The target was the TraR/DksA family transcriptional regulator from Hydrogenimonas.

Target sequence: MAEMDLEYYKKRLLEEKERILKSMEAISDEMAVISAEDEIDDIEDMAELKIDNDRDKEVLRILVQQLKDVNDALRKIETGQYGIDEKTGEPIPEERLRANPAARSAVA

Starting binder sequence: SLEALAAKIKNAIKAQMITIRRLIQEVKEEAEEGGLDELDEALDELEETLDEDEKEMDELVDEFAEAMEEELSQ

Folding the sequences together gives this model.
């Protein structure tokens, strides 16, 4: 069979999903440690806490978007739509899917 | 479980916001006692960002819940 092996990409997507979920848990644990902080006695410490908070939020936002992309790709496998540029309807090159199984478009 | 992870993330986000607000308030009270105008001004600037932060956190929780709902509905 010369066509795309969907089970290969499904397996990769499930593995990526597991890594994303583990990363989300790790960020959640870091946020909980920060939330227990009792030693703040000046504005410089407050600024550092705010910066750490902002960084954790941005990482979590990225992870949530990655999870959406993976779930959508898994859904596309279920519905027979995997590997199709969602805007143009053209096939996504397999080289692109090998690099990023959750890719939504044929171009970067 | 996915429900436990979702709850953990939502709780951690909310706890972080509550802690930041509490600590800002505590330092503002000390600055007011000490008459430290520069510290009070810096704390006001941080406090002004809190409403935007809360809105962003609400949106993030909603986005996470949406992503997990796709998983839970299967």
């Amino acid at each position: 069979m010369a066509e795309m092996d969907l089970e290969y990409y499904k397996k990769r997507l499930l593995e990526e999903k597991e890594r994303i979920l583990k990363s989300m848990e790790a960020i959640s644990d870091e946020m909980a440690v920060i939330s227990a902080e009792d030693e703040i006695d000046d504005i410089e410490d407050m600024a550092e806490l705010k910066i750490d908070n902002d960084r954790d939020k941005e990482v979590l936002r990225i992870l949530v978007q990655q999870l959406k992309d993976v779930n959508d790709a898994l859904r596309k496998i279920e519905t027979g739509q995997y590997g199709i540029d969602e805007k143009t309807g053209e096939p996504i090159p397999e080289e692109r899917l090998r690099a990023n199984p959750a890719a939504r478009s044929a171009v970067a | 479980s996915l429900e436990a992870l979702a709850a953990k993330i939502k709780n951690a986000i909310k706890a972080q916001m509550i802690t930041i607000r509490r600590l800002i308030q505590e330092v503002k009270e000390e600055a007011e006692e000490g008459g430290l105008d520069e510290l009070d001004e810096a704390l006001d600037e941080l406090e002004e960002t809190l409403d935007e932060d809360e809105k962003e956190m609400d949106e993030l929780v909603d986005e996470f819940a949406e992503a997990m709902e796709e998983e839970l509905s299967q």

All structures were computed, as was every verdict on whether a substitution strengthened, weakened or maintained binding; nothing was measured.

The first design combined p.Ala67Trp and p.Glu70Tyr in the starting binder, which served as the template. Ala67 had rested on target Leu67 and made a backbone hydrogen bond to Asn71, while Glu70 had paired with target Arg75 near the like-charged Asp72. Predicted binding was essentially unchanged. Tryptophan lay against Leu67 and Asn71, and tyrosine hydrogen-bonded to Arg75, apparently an even exchange. The template was kept.

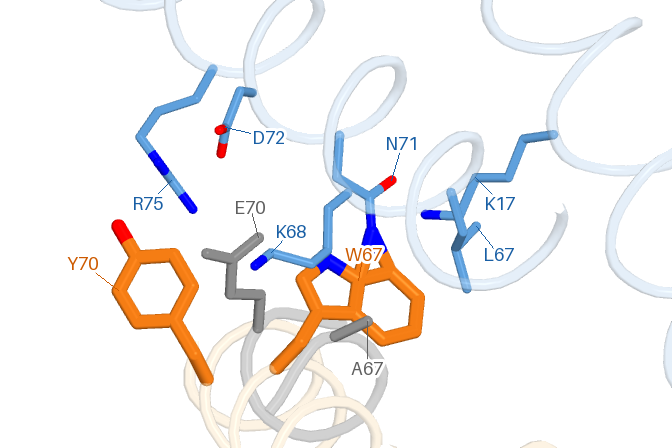
Substitutions p.Ala67Trp and p.Glu70Tyr near target Leu67, Asn71 and Arg75, with old side chains gray, new ones orange and target residues blue. Here and below, any dashes link polar atoms that lie close in one sampled model; the discussion ignores those that don't recur across predictions.

The substitution p.Glu63Asp shortened a side chain that had only grazed target Val64 and Lys68. The design ranked level with the template and was not adopted. Aspartate formed a salt bridge with Lys68, suggesting that the shorter acid also suited this position.

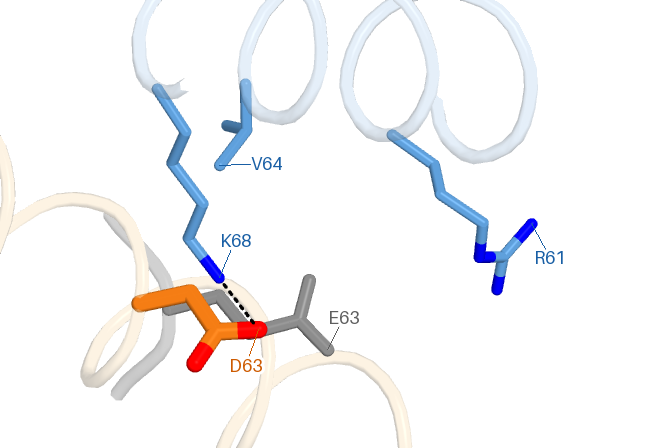
Substitution p.Glu63Asp beside target Val64 and Lys68.

Next came p.Leu60Asp with p.Phe64Tyr. The binder's Leu60 had nestled against target Leu60, Arg61 and Val64, and Phe64 against target Met24. The design ranked lower, and its position on the target was uncertain. Both substitutions brought polar groups to a largely hydrophobic surface, so either could have been responsible.

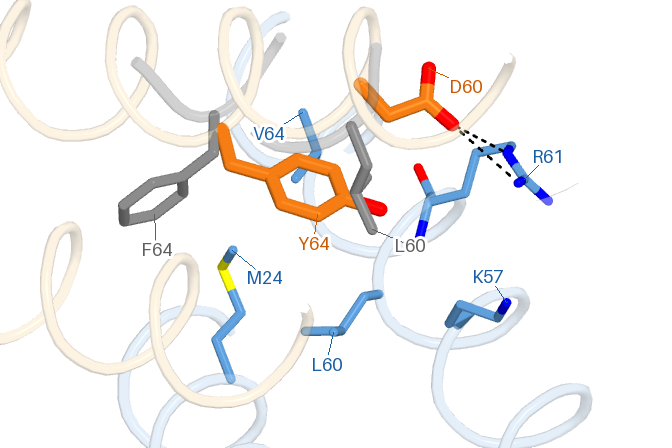
Substitutions p.Leu60Asp and p.Phe64Tyr with target Met24, Leu60, Arg61 and Val64.

On its own, p.Leu60Glu replaced the same leucine facing target Leu60, Arg61 and Val64. Predicted binding was reduced, again without a reliable pose. Although Arg61 offered a positive charge, a carboxylate was probably too costly to strip of water beside leucine and valine.

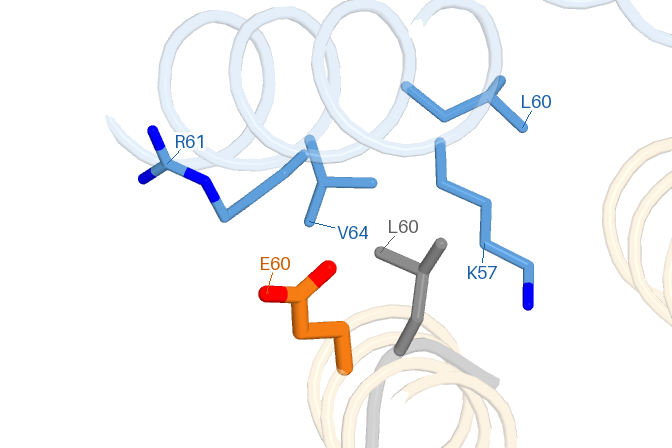
Substitution p.Leu60Glu among target Leu60, Arg61 and Val64.

With p.Leu46Ala, the binder gave up a side chain that had leaned on target Met46 and Lys50. This design ranked higher and became the template. Alanine made no consistent contact, but binder Leu43 now reached target Met46, Asp53 hydrogen-bonded to target Asn53, and Glu56 settled against target Lys57. Removing bulk may have let the second helix seat better.

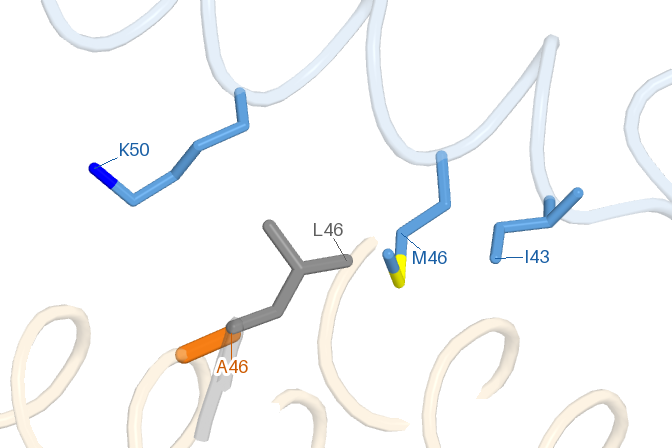
Substitution p.Leu46Ala opposite target Met46 and Lys50.

The following design carried p.Leu2Pro, p.Leu5Met, p.Gln16Glu and p.Leu50Met. Leu2 had lacked a regular partner, Leu5 had touched target Leu21 and Glu25, Gln16 had skimmed a patch including target Asn53 and Asp56, and Leu50 had met target Lys50. Predicted binding was reduced. Both methionines kept the leucines' partners, while Glu16 hydrogen-bonded to Asn53 but lay close to Asp56. Repulsion between these acids was a plausible, though unisolated, cause.

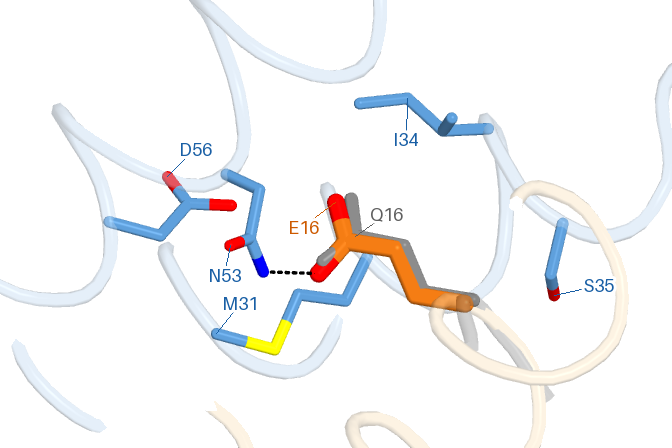
Substitution p.Gln16Glu near target Met31, Asn53 and Asp56.

Another design joined p.Lys8Leu, p.Glu26Asn, p.Leu60Phe and p.Leu72Phe. Lys8 had formed a salt bridge with target Asp29, and Leu60 had occupied its patch around target Val64. Glu26 had brushed target Ile40 and Asp41, and Leu72 had no lasting contact. The design ranked far lower and could not be placed with confidence. The missing charge pair or crowding by the ring at position 60 could have contributed.

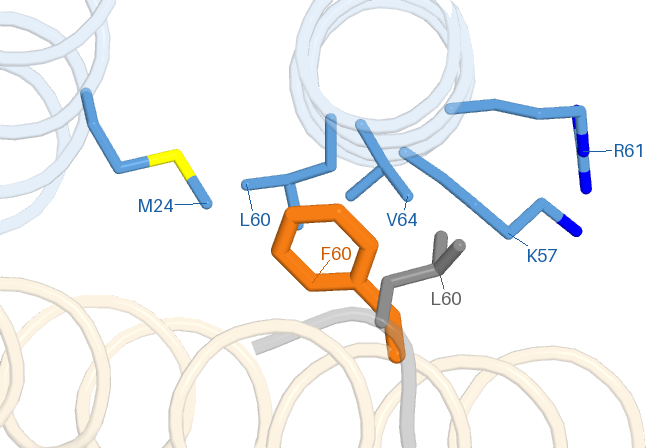
Substitution p.Leu60Phe, overlaid on the template's pose, with target Leu60, Arg61 and Val64.

The single substitution p.Ala67Ile enlarged the residue that touched target Leu67 and bonded through the backbone to Asn71. Predicted binding was reduced. Isoleucine contacted Leu67 and Lys68, but the hydrogen bond disappeared and binder Phe64 lost target Ile20 and Val64. The branched side chain may have disturbed neighboring packing in this template.

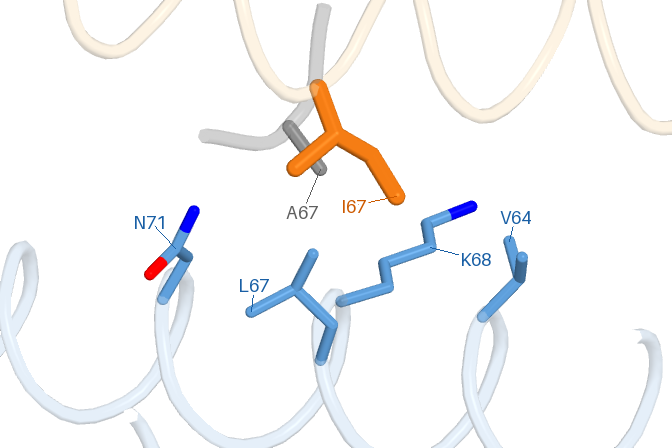
Substitution p.Ala67Ile beside target Leu67, Lys68 and Asn71.

The substitutions p.Met17Gln, p.Leu23Met, p.Val27Tyr and p.Glu63Ile were made together. Met17 had scarcely reached target Asn53, Leu23 had touched target Ile40 and Met46, Val27 had covered target Asp42 and Ile43, and Glu63 by now paired with target Lys68. The design ranked lower. Gln17 remained marginal, Met23 kept the same partners, and Tyr27 hydrogen-bonded to the backbone of Asp42 and Ile43. However, Ile63 traded the Lys68 salt bridge for contact with target Val64, and binder Glu56 lost its bridge to target Lys57. These losses may have outweighed the gains.

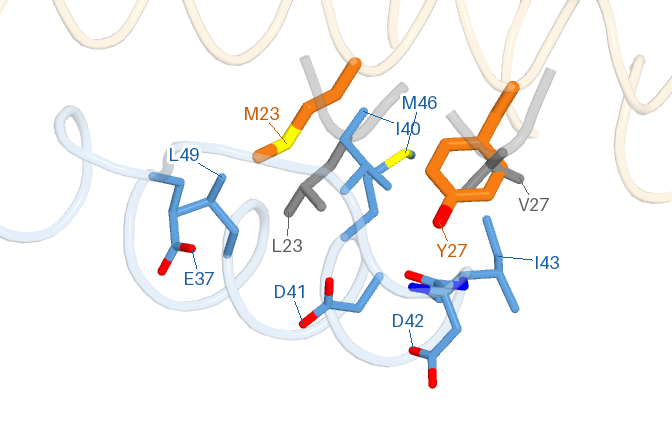
Substitutions p.Val27Tyr and p.Leu23Met near target Ile40, Asp42, Ile43 and Met46.

Side chains were shortened by p.Ala12Gly, p.Glu29Asp, p.Thr49Ser and p.Glu71Ala. Ala12 had rested on target Met31 and Glu71 on target Lys17 and Leu74, whereas Thr49 had only grazed target Lys50 and Glu29 had no stable partner. Predicted binding was about the same, and the template stood. Gly12 almost lost Met31 and Ala71 retained only Lys17, so the forfeited contacts seemed to matter little.

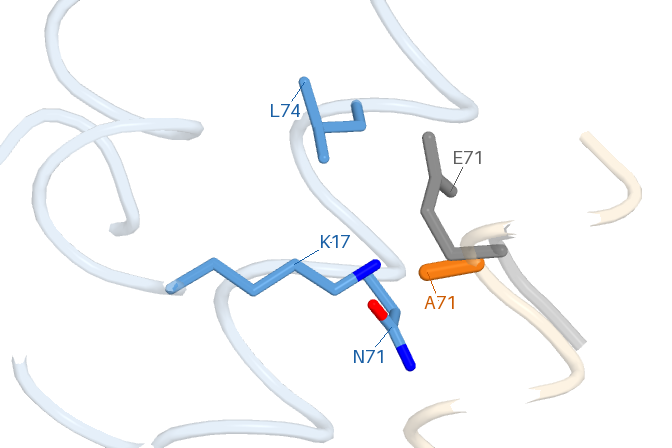
Substitution p.Glu71Ala near target Lys17 and Leu74.

The pair p.Ala65Leu and p.Met68Glu altered an alanine without regular target contact and a methionine lying against target Lys17, Leu21 and Leu67. The resulting design ranked lower. Leu65 found no partner. Glu68 gained a salt bridge to Lys17 but lost Leu21, and binder Phe64 again lost target Ile20 and Val64. The charge pair apparently did not repay the lost hydrophobic packing.

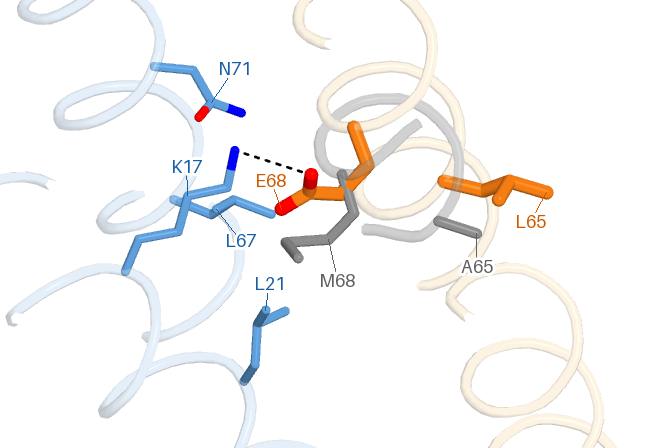
Substitutions p.Met68Glu and p.Ala65Leu with target Lys17, Leu21 and Leu67.

In p.Glu63Ser, a small neutral residue replaced the acid paired with target Lys68. Predicted binding was sharply reduced, and no dependable pose emerged. Since aspartate had been tolerated in the starting binder and the design containing isoleucine had ranked lower, a negative charge seemed important here.

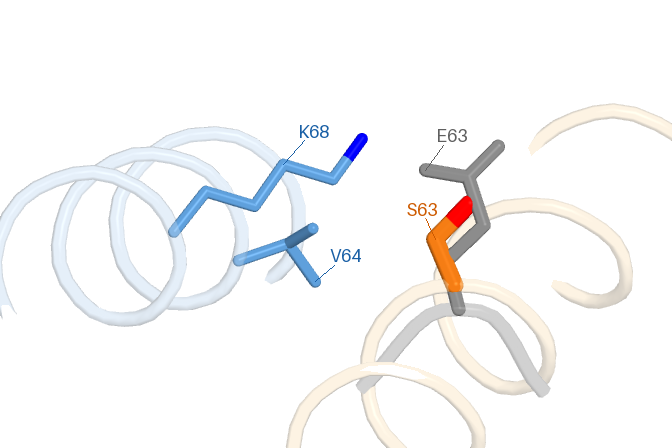
Substitution p.Glu63Ser beside target Val64 and Lys68.

The substitution p.Leu50Ile exchanged the leucine on target Lys50 for its isomer. The ranking scarcely moved, and leucine was retained. Isoleucine made the same contact, which evidently tolerated either shape.

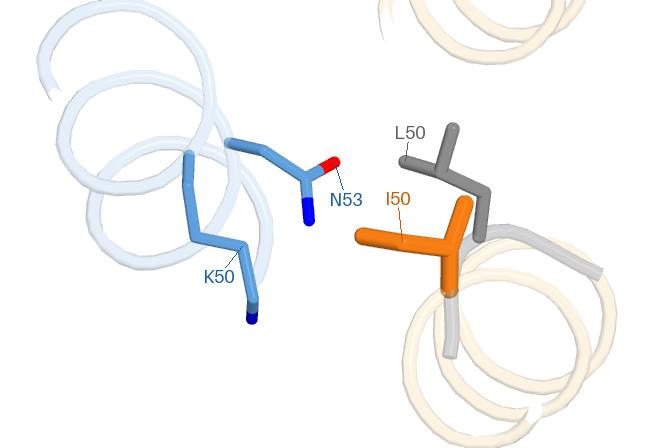
Substitution p.Leu50Ile near target Lys50 and Asn53.

A further design united p.Gln16Glu, p.Phe64Tyr, p.Ala67Ile and p.Met68Glu. Gln16 had lain loosely near target Asp56, and Phe64 had sat among target Ile20, Leu21, Met24, Val64 and Leu67. Ala67 had contacted target Leu67 and Asn71, and Met68 target Lys17, Leu21 and Leu67. It ranked far lower, with no trustworthy placement. Adding both a hydroxyl and a charge to one hydrophobic patch was a likely contributor, though no single substitution could be blamed.

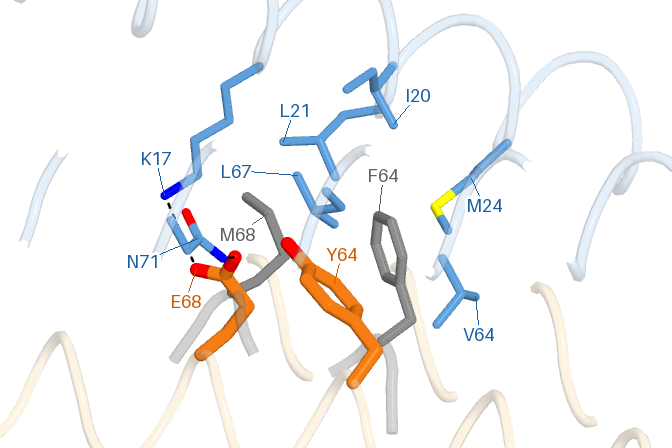
Substitutions p.Phe64Tyr and p.Met68Glu among target Lys17, Ile20, Leu21, Met24 and Leu67.

With p.Met68Leu, the residue spanning target Lys17, Leu21 and Leu67 stayed hydrophobic. Predicted binding was reduced. Leucine kept Leu21 and Leu67 but not Lys17, suggesting that methionine's length and flexibility mattered as well as its nonpolar character.

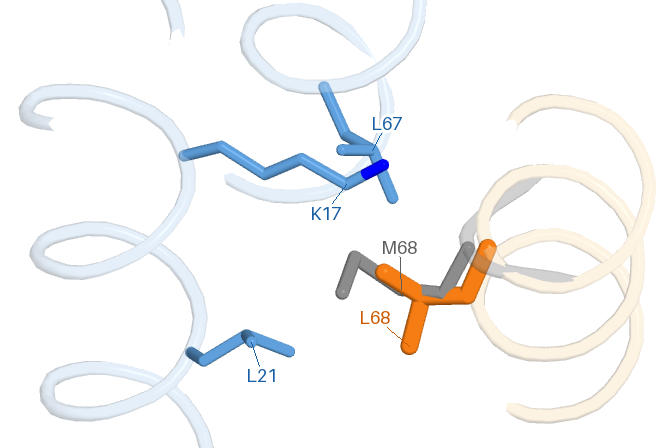
Substitution p.Met68Leu with target Lys17, Leu21 and Leu67.

In the first helix, p.Ile9Leu changed a residue touching target Met24, and p.Leu23Gly removed a side chain touching target Ile40 and Met46. Predicted binding was improved, and both were carried into the new template. Leu9 additionally reached target Ser28, while Gly23 made only faint contact. Binder Gln16 and Thr19 gained hydrogen bonds to target Asn53 and the Ser35 backbone, respectively. The helix may have settled closer, although the credit could not be divided.

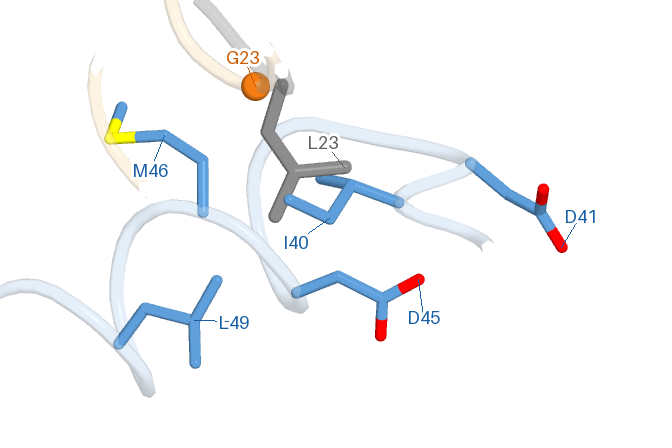
Substitution p.Leu23Gly near target Ile40 and Met46.

The substitutions p.Ala15Leu and p.Met57Leu followed. Ala15 had just brushed target Ser35, while Met57 had stretched across target Asp56, Lys57 and Leu60. The design ranked far below the template. Leu15 remained peripheral, and Leu57 retained only Lys57. Loss of methionine's reach was the more visible explanation, but it was not tested alone.

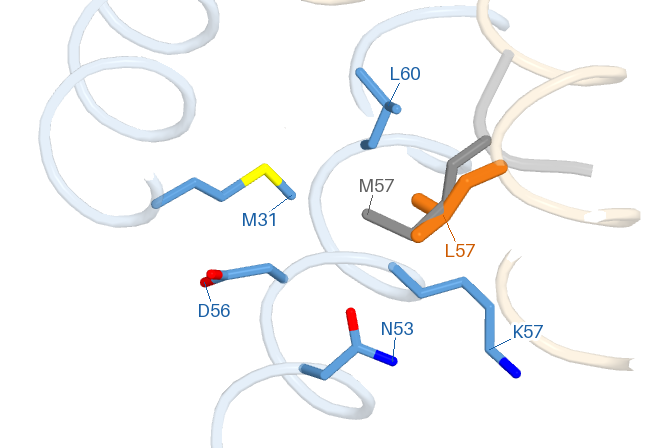
Substitution p.Met57Leu near target Asp56, Lys57 and Leu60.

The next design combined p.Val27Phe, p.Leu43Phe, p.Asp53Asn and p.Ala67Ile. Val27 had touched target Asp42 and Ile43, Leu43 had grazed target Met46, and Ala67 had contacted target Leu67 and Asn71. Asp53 had paired with target Lys50 and Lys57 and bonded to Asn53, but sat near the like-charged Asp54. The design ranked higher and became the template. Phe27 lay along the target's Ile40–Asp42 loop, Phe43 rested on Met46, and Ile67 touched Leu67, Lys68 and Asn71. The binder's new Asn53 hydrogen-bonded to target Asn53, Asp54 and Lys57, plausibly turning a repulsion into an attraction. No substitution could be credited individually, and p.Ala67Ile alone had ranked lower in an earlier template.

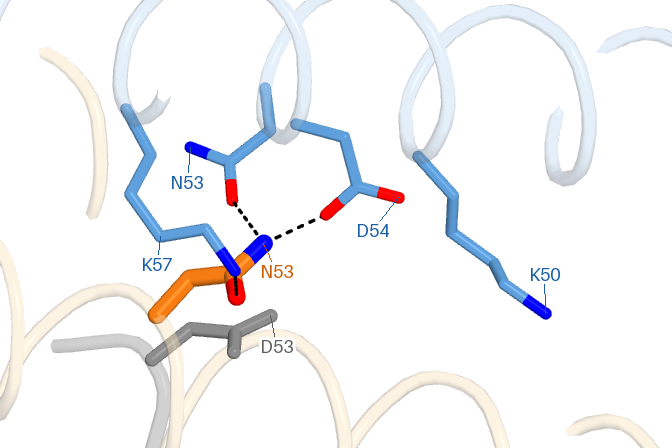
Substitution p.Asp53Asn among target Lys50, Asn53, Asp54 and Lys57.

The substitution p.Met68Glu was then made alone, where methionine now touched only target Leu67. Predicted binding was reduced. Glutamate held no consistent target contact, in keeping with a preference for methionine at this position.

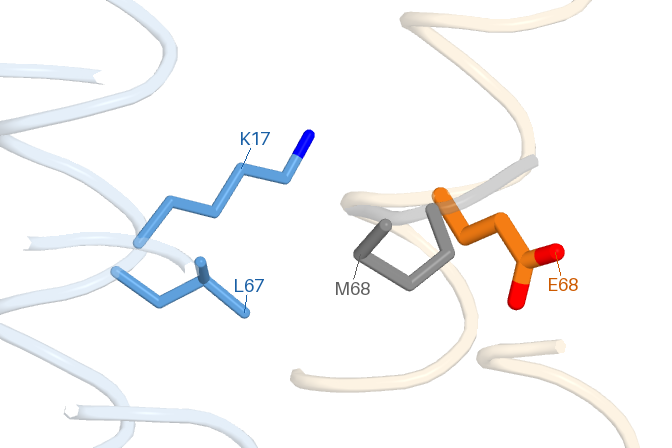
Substitution p.Met68Glu near target Lys17 and Leu67.

The best design overall therefore carried p.Ile9Leu, p.Leu23Gly, p.Val27Phe, p.Leu43Phe, p.Leu46Ala, p.Asp53Asn and p.Ala67Ile. It ranked far higher than the starting binder and had a confidently predicted interface.

Final binder sequence: SLEALAAKLKNAIKAQMITIRRGIQEFKEEAEEGGLDELDEAFDEAEETLDENEKEMDELVDEFAEIMEEELSQ

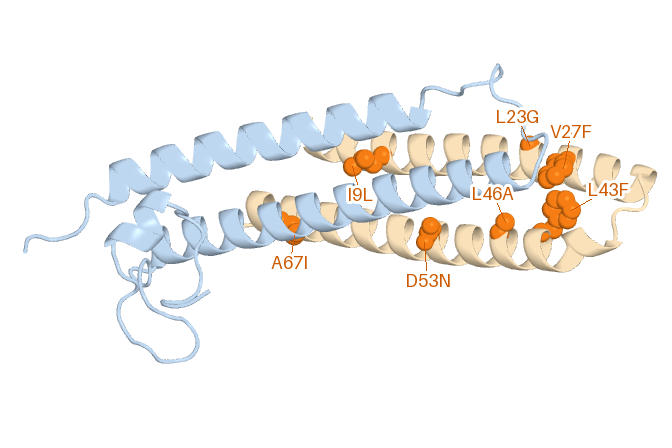
The final complex, with the target pale blue, the binder pale orange and side chains differing from the start as orange spheres.

Taken together, the predictions favored a hydrophobic core of binder Met57, Leu60, Phe64 and Met68 against target Leu21, Met24, Met31, Leu60, Val64 and Leu67. Around it, they favored an acid at binder position 63 for target Lys68, and the best design also paired Lys8 with target Glu25 and Asp29, and Glu56 with target Lys57 and Arg61. Near target Met46 and the adjoining loop, they favored a small residue at binder position 46. Glycine at 23, phenylalanines at 27 and 43, and a neutral hydrogen-bonding residue at 53 were supported only in combinations. The clearest changes to avoid were acids at binder positions 60 and 68, leucine at 68, and loss of the charge at 63. Leucine at 57, tyrosine at 64 and glutamate at 16 were also suspect, having appeared only in lower-ranked combinations.